A tyrosine on a loop of the co-chaperonin GroES from Thermodesulfovibrio yellowstonii is the landmark of this site, with charged residues, a strand and a small hydrophobic patch nearby.

Target sequence: MKIKPLKDRVVVKFSSEELEKTPGGIYVPDVAKEKPQKGTVVEIGSEVKEVKVGDTVLFDKYAGSKIKVDDVEYLIIKEEEILGIVEK

Starting design, a 92-residue minibinder: SEMRRIMREVLRNAEEMLRLMNMFDRINAKVDEDTPEQLAIKRLIRRAQKLFQEILRLIANGAPDRDMWRTLREIRRTLRELRRKVEAEASQ

Backbone model:
Amino acid sequence: MKIKPLKDRVVVKFSSEELEKTPGGIYVPDVAKEKPQKGTVVEIGSEVKEVKVGDTVLFDKYAGSKIKVDDVEYLIIKEEEILGIVEK
Amino acid sequence: SEMRRIMREVLRNAEEMLRLMNMFDRINAKVDEDTPEQLAIKRLIRRAQKLFQEILRLIANGAPDRDMWRTLREIRRTLRELRRKVEAEASQ
Repeated sequence: MKIKPLKDRVVVKFSSEELEKTPGGIYVPDVAKEKPQKGTVVEIGSEVKEVKVGDTVLFDKYAGSKIKVDDVEYLIIKEEEILGIVEK
Repeated sequence: SEMRRIMREVLRNAEEMLRLMNMFDRINAKVDEDTPEQLAIKRLIRRAQKLFQEILRLIANGAPDRDMWRTLREIRRTLRELRRKVEAEASQ
């Protein structure tokens, strides 16, 4: 099953294990931090310019819209909300 | 002192924020797709995170107390709305 994103949107695949919260007594700076997750770009919209299919990207835990298809979790997210590309 | 009171309030609100984020994470883990209500909660979480970044910046720069209290008021308002929405989702 393929999700075809429109315009500037990107479909990212990530693992459900990364959705479990991390325990801890966290002081104020940790609450202020973005909590990045990693995922692989599987589809891009026609207006996407900086990422491509196959890229590993970082994004905020609370960004985008989650959808699970056949027990695989995907995130639909705007390109502008991607924090960066992980380079090898 | 006034700075001590500010720091105590920042810490109190940070602990409430963490509690609400943890509650939401548990609720969201149970659904196959984000609902409009859950997307609204995500937006509030991200807004609150930016406000905490701002209060920390104000403290680090020695900003006037009134600026810190103004930002704290925004944090409290945002967390009150976040709490209401998370608790409504938890009761479903």

The structures are computed, and every verdict on binding reflects the predicted quality of the interface, with no experiment behind it.

At the start, the binder's first two helices surround that tyrosine, Tyr62, and cover target Val28, Val31 and Ala32. The loop between the helices runs along the target strand from Ser65 to Lys68.

## Trial 1: Met21 and Gln53

Leucine in place of Met21, with tyrosine in place of Gln53, appears to slightly impair predicted binding. On helix 1, leucine keeps methionine's contact with target Tyr62 but no longer reaches Lys35. On helix 2, tyrosine only grazes target Ala32, losing glutamine's hydrogen bond to its backbone. Either loss could be responsible, and the starting sequence remains the working design.

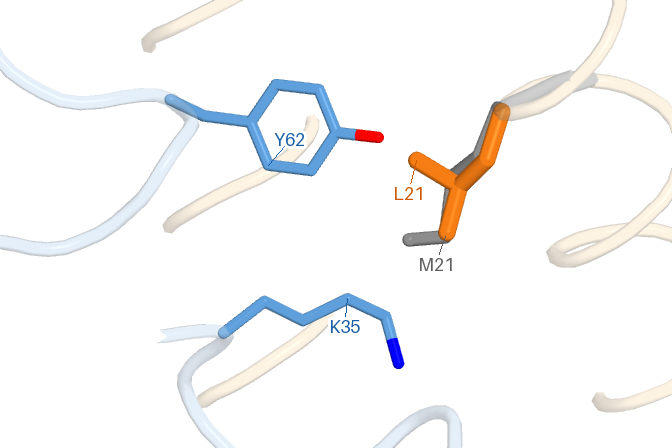
Leucine in place of Met21 near target Lys35 and Tyr62, with the old side chain gray, the new one orange and target residues blue. Throughout, dashed lines are the polar contacts of just the one model drawn; only those that persist from model to model count as bonds in the text.

## Trial 2: Gln49

Arginine in place of Gln49 is expected to improve binding. Glutamine at this helix 2 position hardly reaches the target, whereas arginine lies against target Ala32, Lys33 and Glu34 and forms a salt bridge with Asp60. Its length and positive charge probably explain the gain, and it joins the working design.

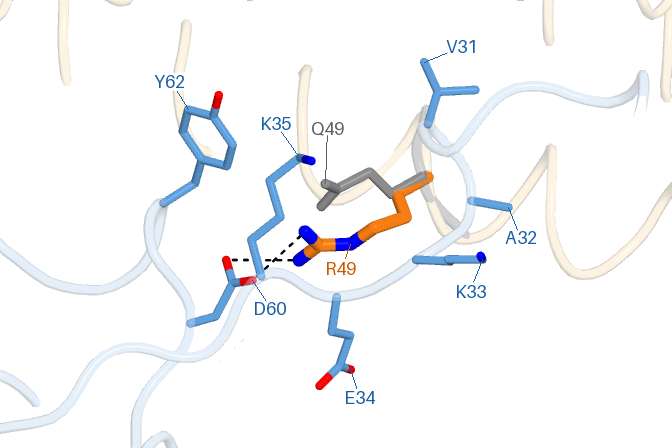
Arginine in place of Gln49, with target Ala32, Lys33, Glu34 and Asp60.

## Trial 3: Asp34 and Arg49

With tyrosine in place of Asp34 and asparagine in place of Arg49, the binder is predicted to hold on far more loosely than the working design. It cannot be placed reliably on the target, so its new contacts are unknown. Before the change, the binder's loop residue Asp34 hydrogen-bonds to the backbone of target Lys66, and binder Arg49 pairs with target Asp60. Disturbing both areas at once may be too much, and both mutations are dropped.

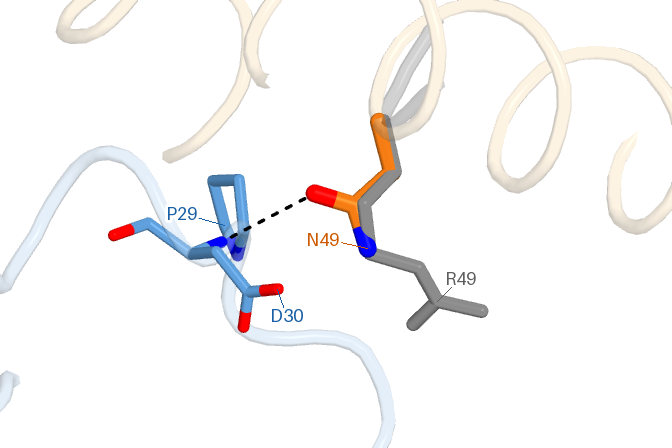
Asparagine in place of Arg49, with the old binder laid onto the new pose near target Pro29 and Asp30.

## Trial 4: Asp32

Glutamate in place of Asp32 leaves predicted affinity about as it is. This loop residue keeps its salt bridge to target Lys68, but loses the backbone hydrogen bond to it and approaches the like-charged target Glu73. New helix 1 contacts with target Ile26 and Val31 may compensate. The working design keeps aspartate.

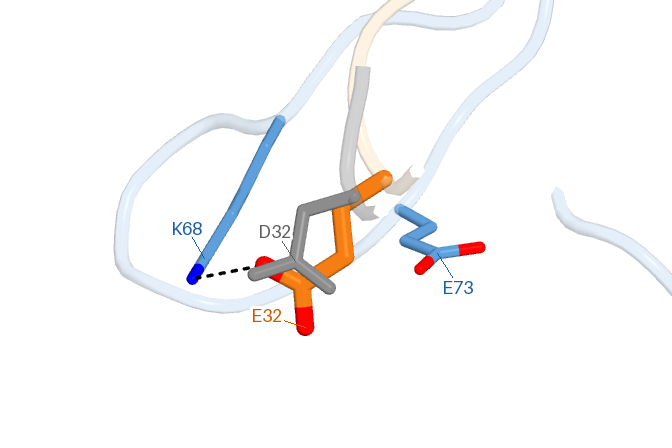
Glutamate in place of Asp32 near target Lys68 and Glu73, with the old binder laid onto the new pose.

## Trial 5: Ile45, Arg49 and Gln53

With leucine in place of Ile45, asparagine in place of Arg49 and tryptophan in place of Gln53, the modelled binder underperforms the working design. All are on helix 2. Leucine still touches target Tyr62, but the short, neutral asparagine loses the salt bridge to target Asp60. Tryptophan rests on target Lys33 and gives up the hydrogen bond to Ala32. The lost polar contacts are plausible causes, though their effects cannot be separated. Nothing carries forward.

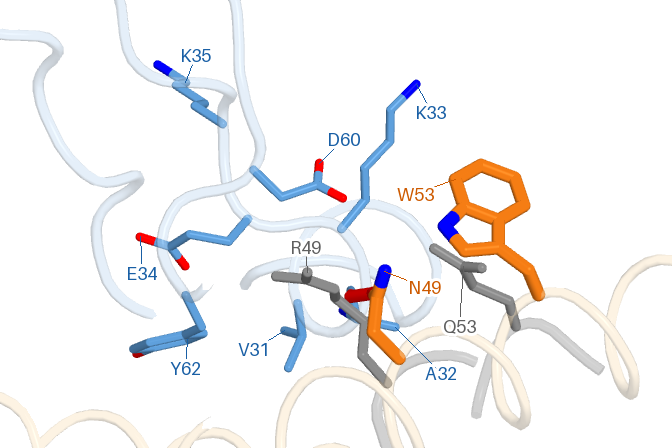
Asparagine in place of Arg49 and tryptophan in place of Gln53, with target Ala32, Lys33 and Asp60.

## Trial 6: Leu18 and Asp32

Glutamate in place of both Leu18 and Asp32 appears to have little effect on computed binding. On helix 1, Leu18 only brushes target Val31, so there is little packing to lose, although its replacement sits near the like-charged target Asp30. Binder Glu32 again keeps the salt bridge to target Lys68 without the backbone bond. The working design stays unchanged.

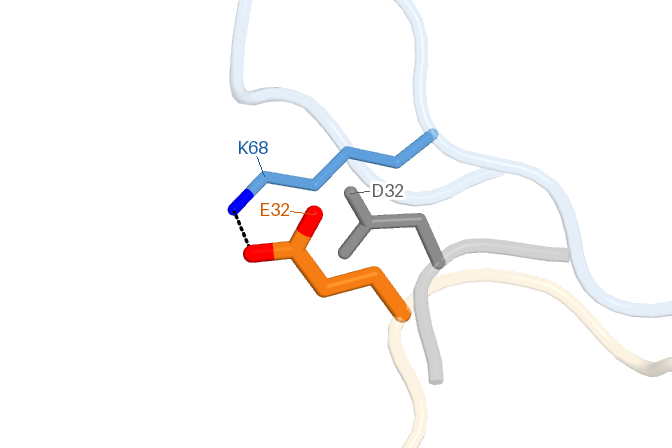
Glutamate in place of Asp32 beside target Lys68.

## Trial 7: Arg46

Phenylalanine in place of Arg46 is expected to weaken binding. From helix 2, arginine leans on target Tyr62 and hydrogen-bonds to its backbone. The ring contacts target Asp60, Tyr62 and Ala63 but cannot make that bond, and binder Lys42 also loses its bond to target Gly64. A rigid ring may fit poorly against this loop and unsettle its neighbours. Arginine stays.

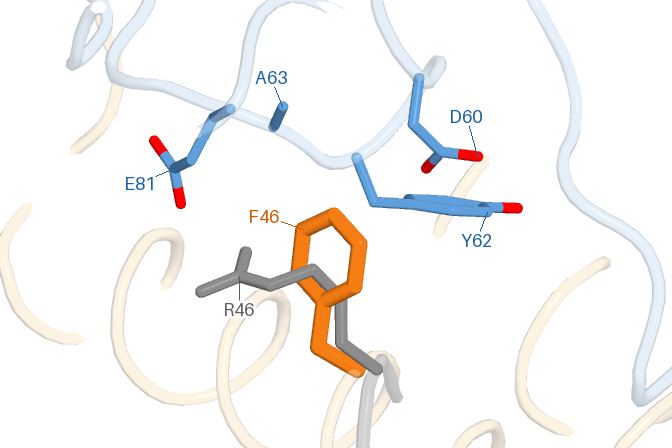
Phenylalanine in place of Arg46, with target Asp60, Tyr62, Ala63 and Glu81.

## Trial 8: Arg49 and Asp65

With glutamine in place of Arg49 and valine in place of Asp65, the predicted grip is looser than the working design's. Binder position 65, on helix 3, makes no lasting target contact with either side chain. The reversion at 49 is the likelier cause, since it undoes the packing and salt bridge gained in trial 2. Binder Arg46 pairs with target Asp60 instead, apparently without making up the loss. Neither mutation is kept.

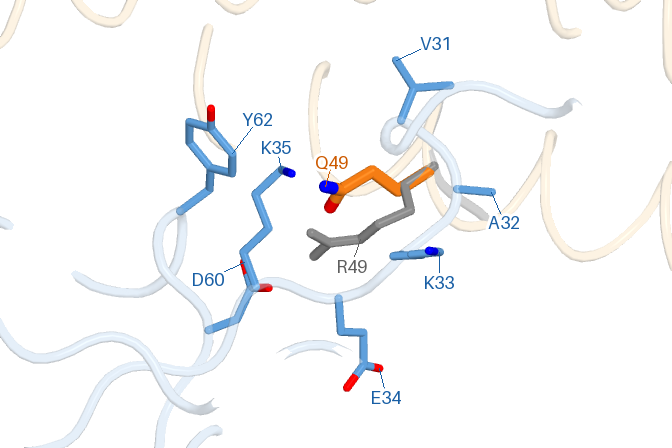
Glutamine in place of Arg49, with target Ala32, Lys33, Glu34 and Asp60.

## Trial 9: Asp32 and Leu39

Serine in place of Asp32, with glutamine in place of Leu39, leaves predicted affinity essentially unchanged. Serine trades the salt bridge and backbone bond to target Lys68 for a hydrogen bond to target Glu73. On helix 2, glutamine keeps leucine's contact with target Ser65 and adds a hydrogen bond. The exchanges may balance out, and neither is adopted.

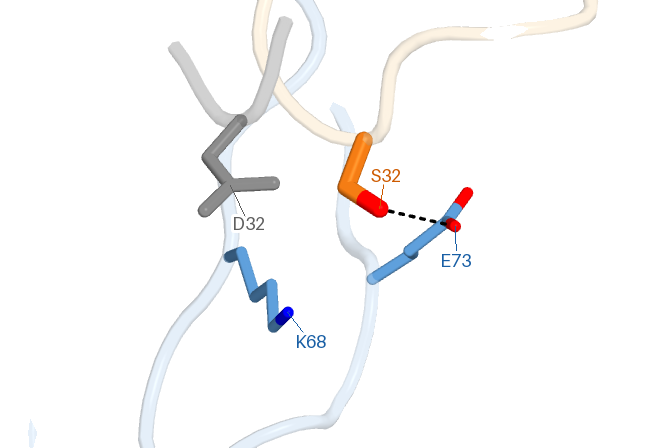
Serine in place of Asp32, with target Lys68 and Glu73.

## Trial 10: Met7 and Gln53

With phenylalanine in place of Met7 and arginine in place of Gln53, the binder appears to match the working design in predicted binding. Position 7, on helix 1, has no stable contact before or after. Arginine reproduces glutamine's packing and hydrogen bond at target Ala32, which probably explains the tie. Both mutations are set aside.

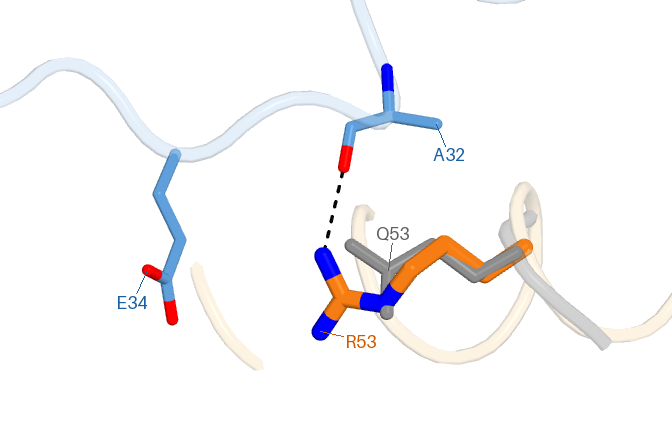
Arginine in place of Gln53, with target Ala32 and Glu34.

## Trial 11: Gln53 and Ala90

Arginine in place of Gln53, now with glutamate in place of Ala90, appears to have no real effect on modelled binding. Position 90, on helix 3, does not engage the target, and arginine again bonds to the backbone of target Ala32. Either flexible hydrogen-bond donor seems to serve, and the working design is unchanged.

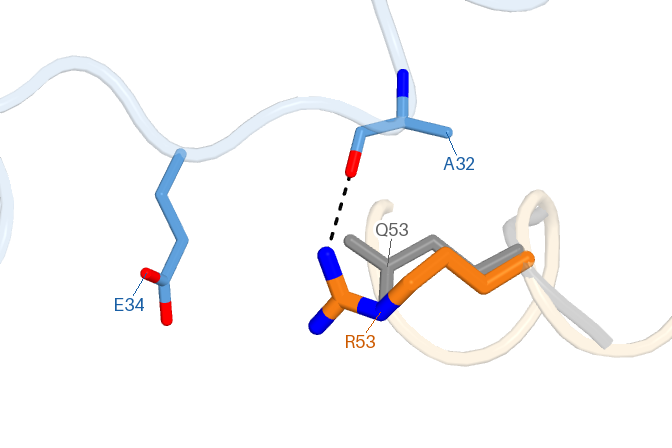
Target Ala32 and Glu34 beside arginine in place of binder Gln53.

## Trial 12: Asn28 and Glu33

Histidine in place of Asn28, with tyrosine in place of Glu33, is expected to improve binding slightly. On helix 1, position 28 keeps its backbone hydrogen bond to target Lys66, while packing replaces the side-chain bond. In the loop, tyrosine lies against target Ile67, as glutamate does. The rings may better suit the hydrocarbon parts of those target residues, but neither can be credited alone. Both enter the working design.

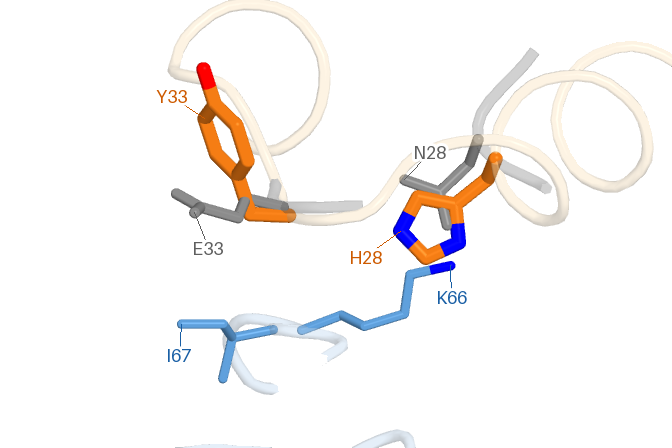
Histidine in place of Asn28 and tyrosine in place of Glu33, with target Lys66 and Ile67.

## Trial 13: Leu18, Asp32 and Gln38

With glutamate in place of both Leu18 and Asp32, and leucine in place of Gln38, the binder is predicted to hold on slightly more tightly than the working design. Position 18 still only skims the target, position 32 keeps its backbone bond to target Lys68, and position 38, on helix 2, makes no lasting contact either way. The contacts do not explain this gain. All three mutations carry forward.

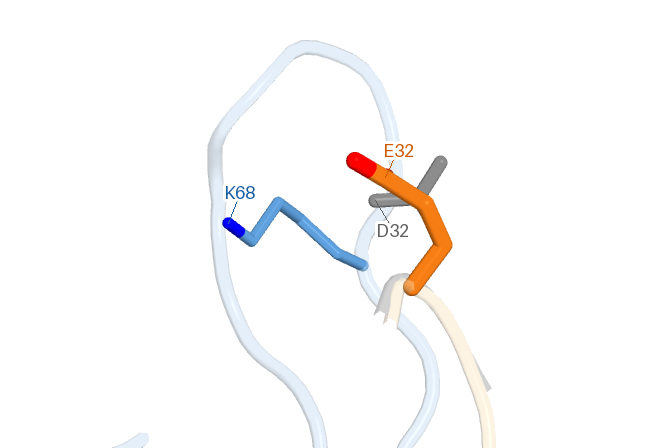
Glutamate in place of Asp32, with target Lys68.

## Trial 14: Arg46

Leucine in place of Arg46 leaves computed affinity about where it is. Leucine still rests on target Tyr62 but loses the hydrogen bond to its backbone, while binder Arg49 and Gln53 gain bonds to target Lys33 and Glu34, respectively. This suggests that phenylalanine's trouble in trial 7 involves its shape or its effect on neighbours, beyond the missing bond. The working design retains arginine.

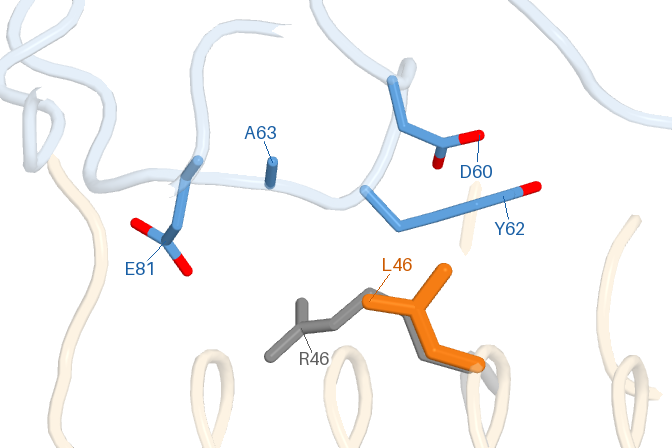
Leucine in place of Arg46, with target Asp60, Tyr62, Ala63 and Glu81.

## Trial 15: Met17, Glu18 and His28

With valine in place of Met17, phenylalanine in place of Glu18 and tryptophan in place of His28, the binder is predicted to underperform the working design. Along helix 1, valine keeps the contact with target Val31, phenylalanine reaches target Thr22 and Ile26, and tryptophan adds target Phe14 while holding Lys66. Elsewhere, binder Arg46 exchanges its bond to target Tyr62 for a salt bridge with Glu81. The added bulk may shift the fit, but the contacts offer no clear cause. None is kept.

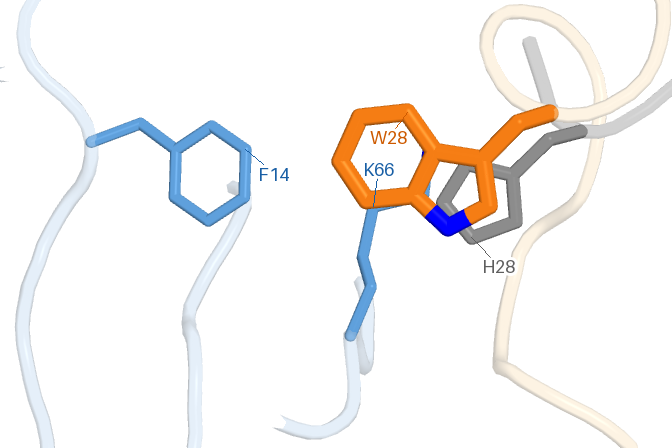
Tryptophan in place of His28, with target Phe14 and Lys66.

## Trial 16: Lys42

Leucine in place of Lys42 appears to impair predicted binding. Both side chains reach target Tyr62 from helix 2, but only lysine can hydrogen-bond to the backbone of target Gly64. Binder Val31 also loses its bond to target Lys66, and binder Asp34 and Leu39 lose contact with target Ser65. Lysine probably helps seat the binder against the strand, and it stays.

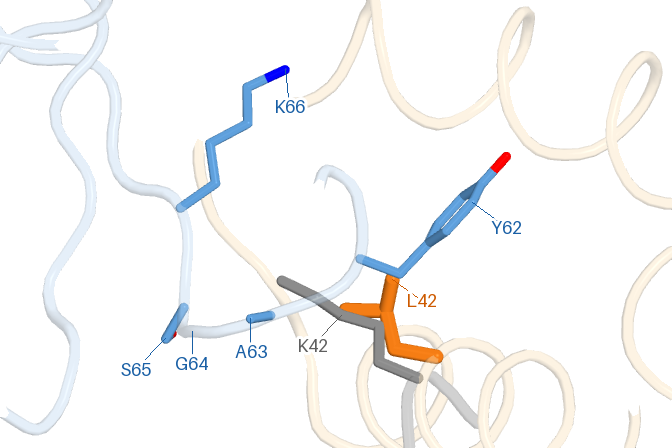
Leucine in place of Lys42, with target Tyr62, Gly64, Ser65 and Lys66.

## What the target wants

The best design overall is the working design from trial 13: SEMRRIMREVLRNAEEMERLMNMFDRIHAKVEYDTPELLAIKRLIRRARKLFQEILRLIANGAPDRDMWRTLREIRRTLRELRRKVEAEASQ

It differs from the start by Glu18, His28, Glu32, Tyr33, Leu38 and Arg49. It is predicted to bind far better, with moderate confidence in the modelled interface.

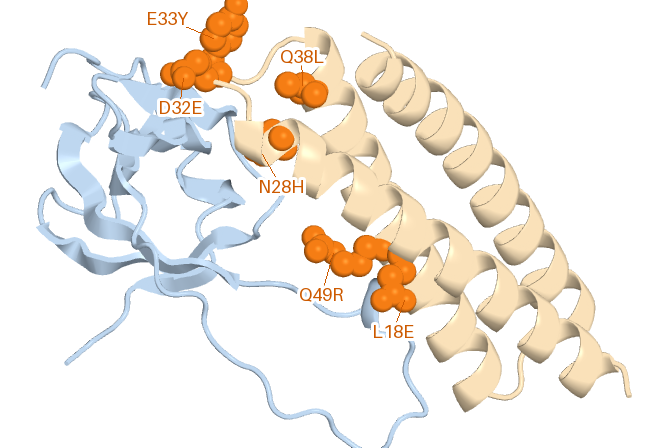
The final complex, with the target pale blue, the binder pale orange and side chains that differ from the start as orange spheres.

The predictions favor a long, positive side chain at binder position 49, where arginine ends up pairing with target Glu34 and Asp60. They also favor hydrogen-bond donors facing the target's backbone: lysine at 42 for target Gly64 and, less certainly, glutamine or arginine at 53 for target Ala32.

In the best model, binder Met21, Phe24, Ile45 and Arg46 enclose target Tyr62, and leucine is tolerated at 46. Binder Asp25 bonds to that tyrosine and pairs with target Lys61, while binder Met17, Phe52 and Leu56 cover the hydrophobic patch. Several of these positions are never varied, so their roles rest on the structure alone. The target strand is held largely through backbone hydrogen bonds from binder positions 28, 31, 32 and 34, with a slight preference for His28 and Tyr33 together and some freedom in the side chain at 32.

The predictions argue against a shorter, neutral residue at binder position 49, leucine at 42 and phenylalanine at 46. Tyrosine at 34 and aromatic rings at 53 are also suspect, though they appear only alongside other mutations.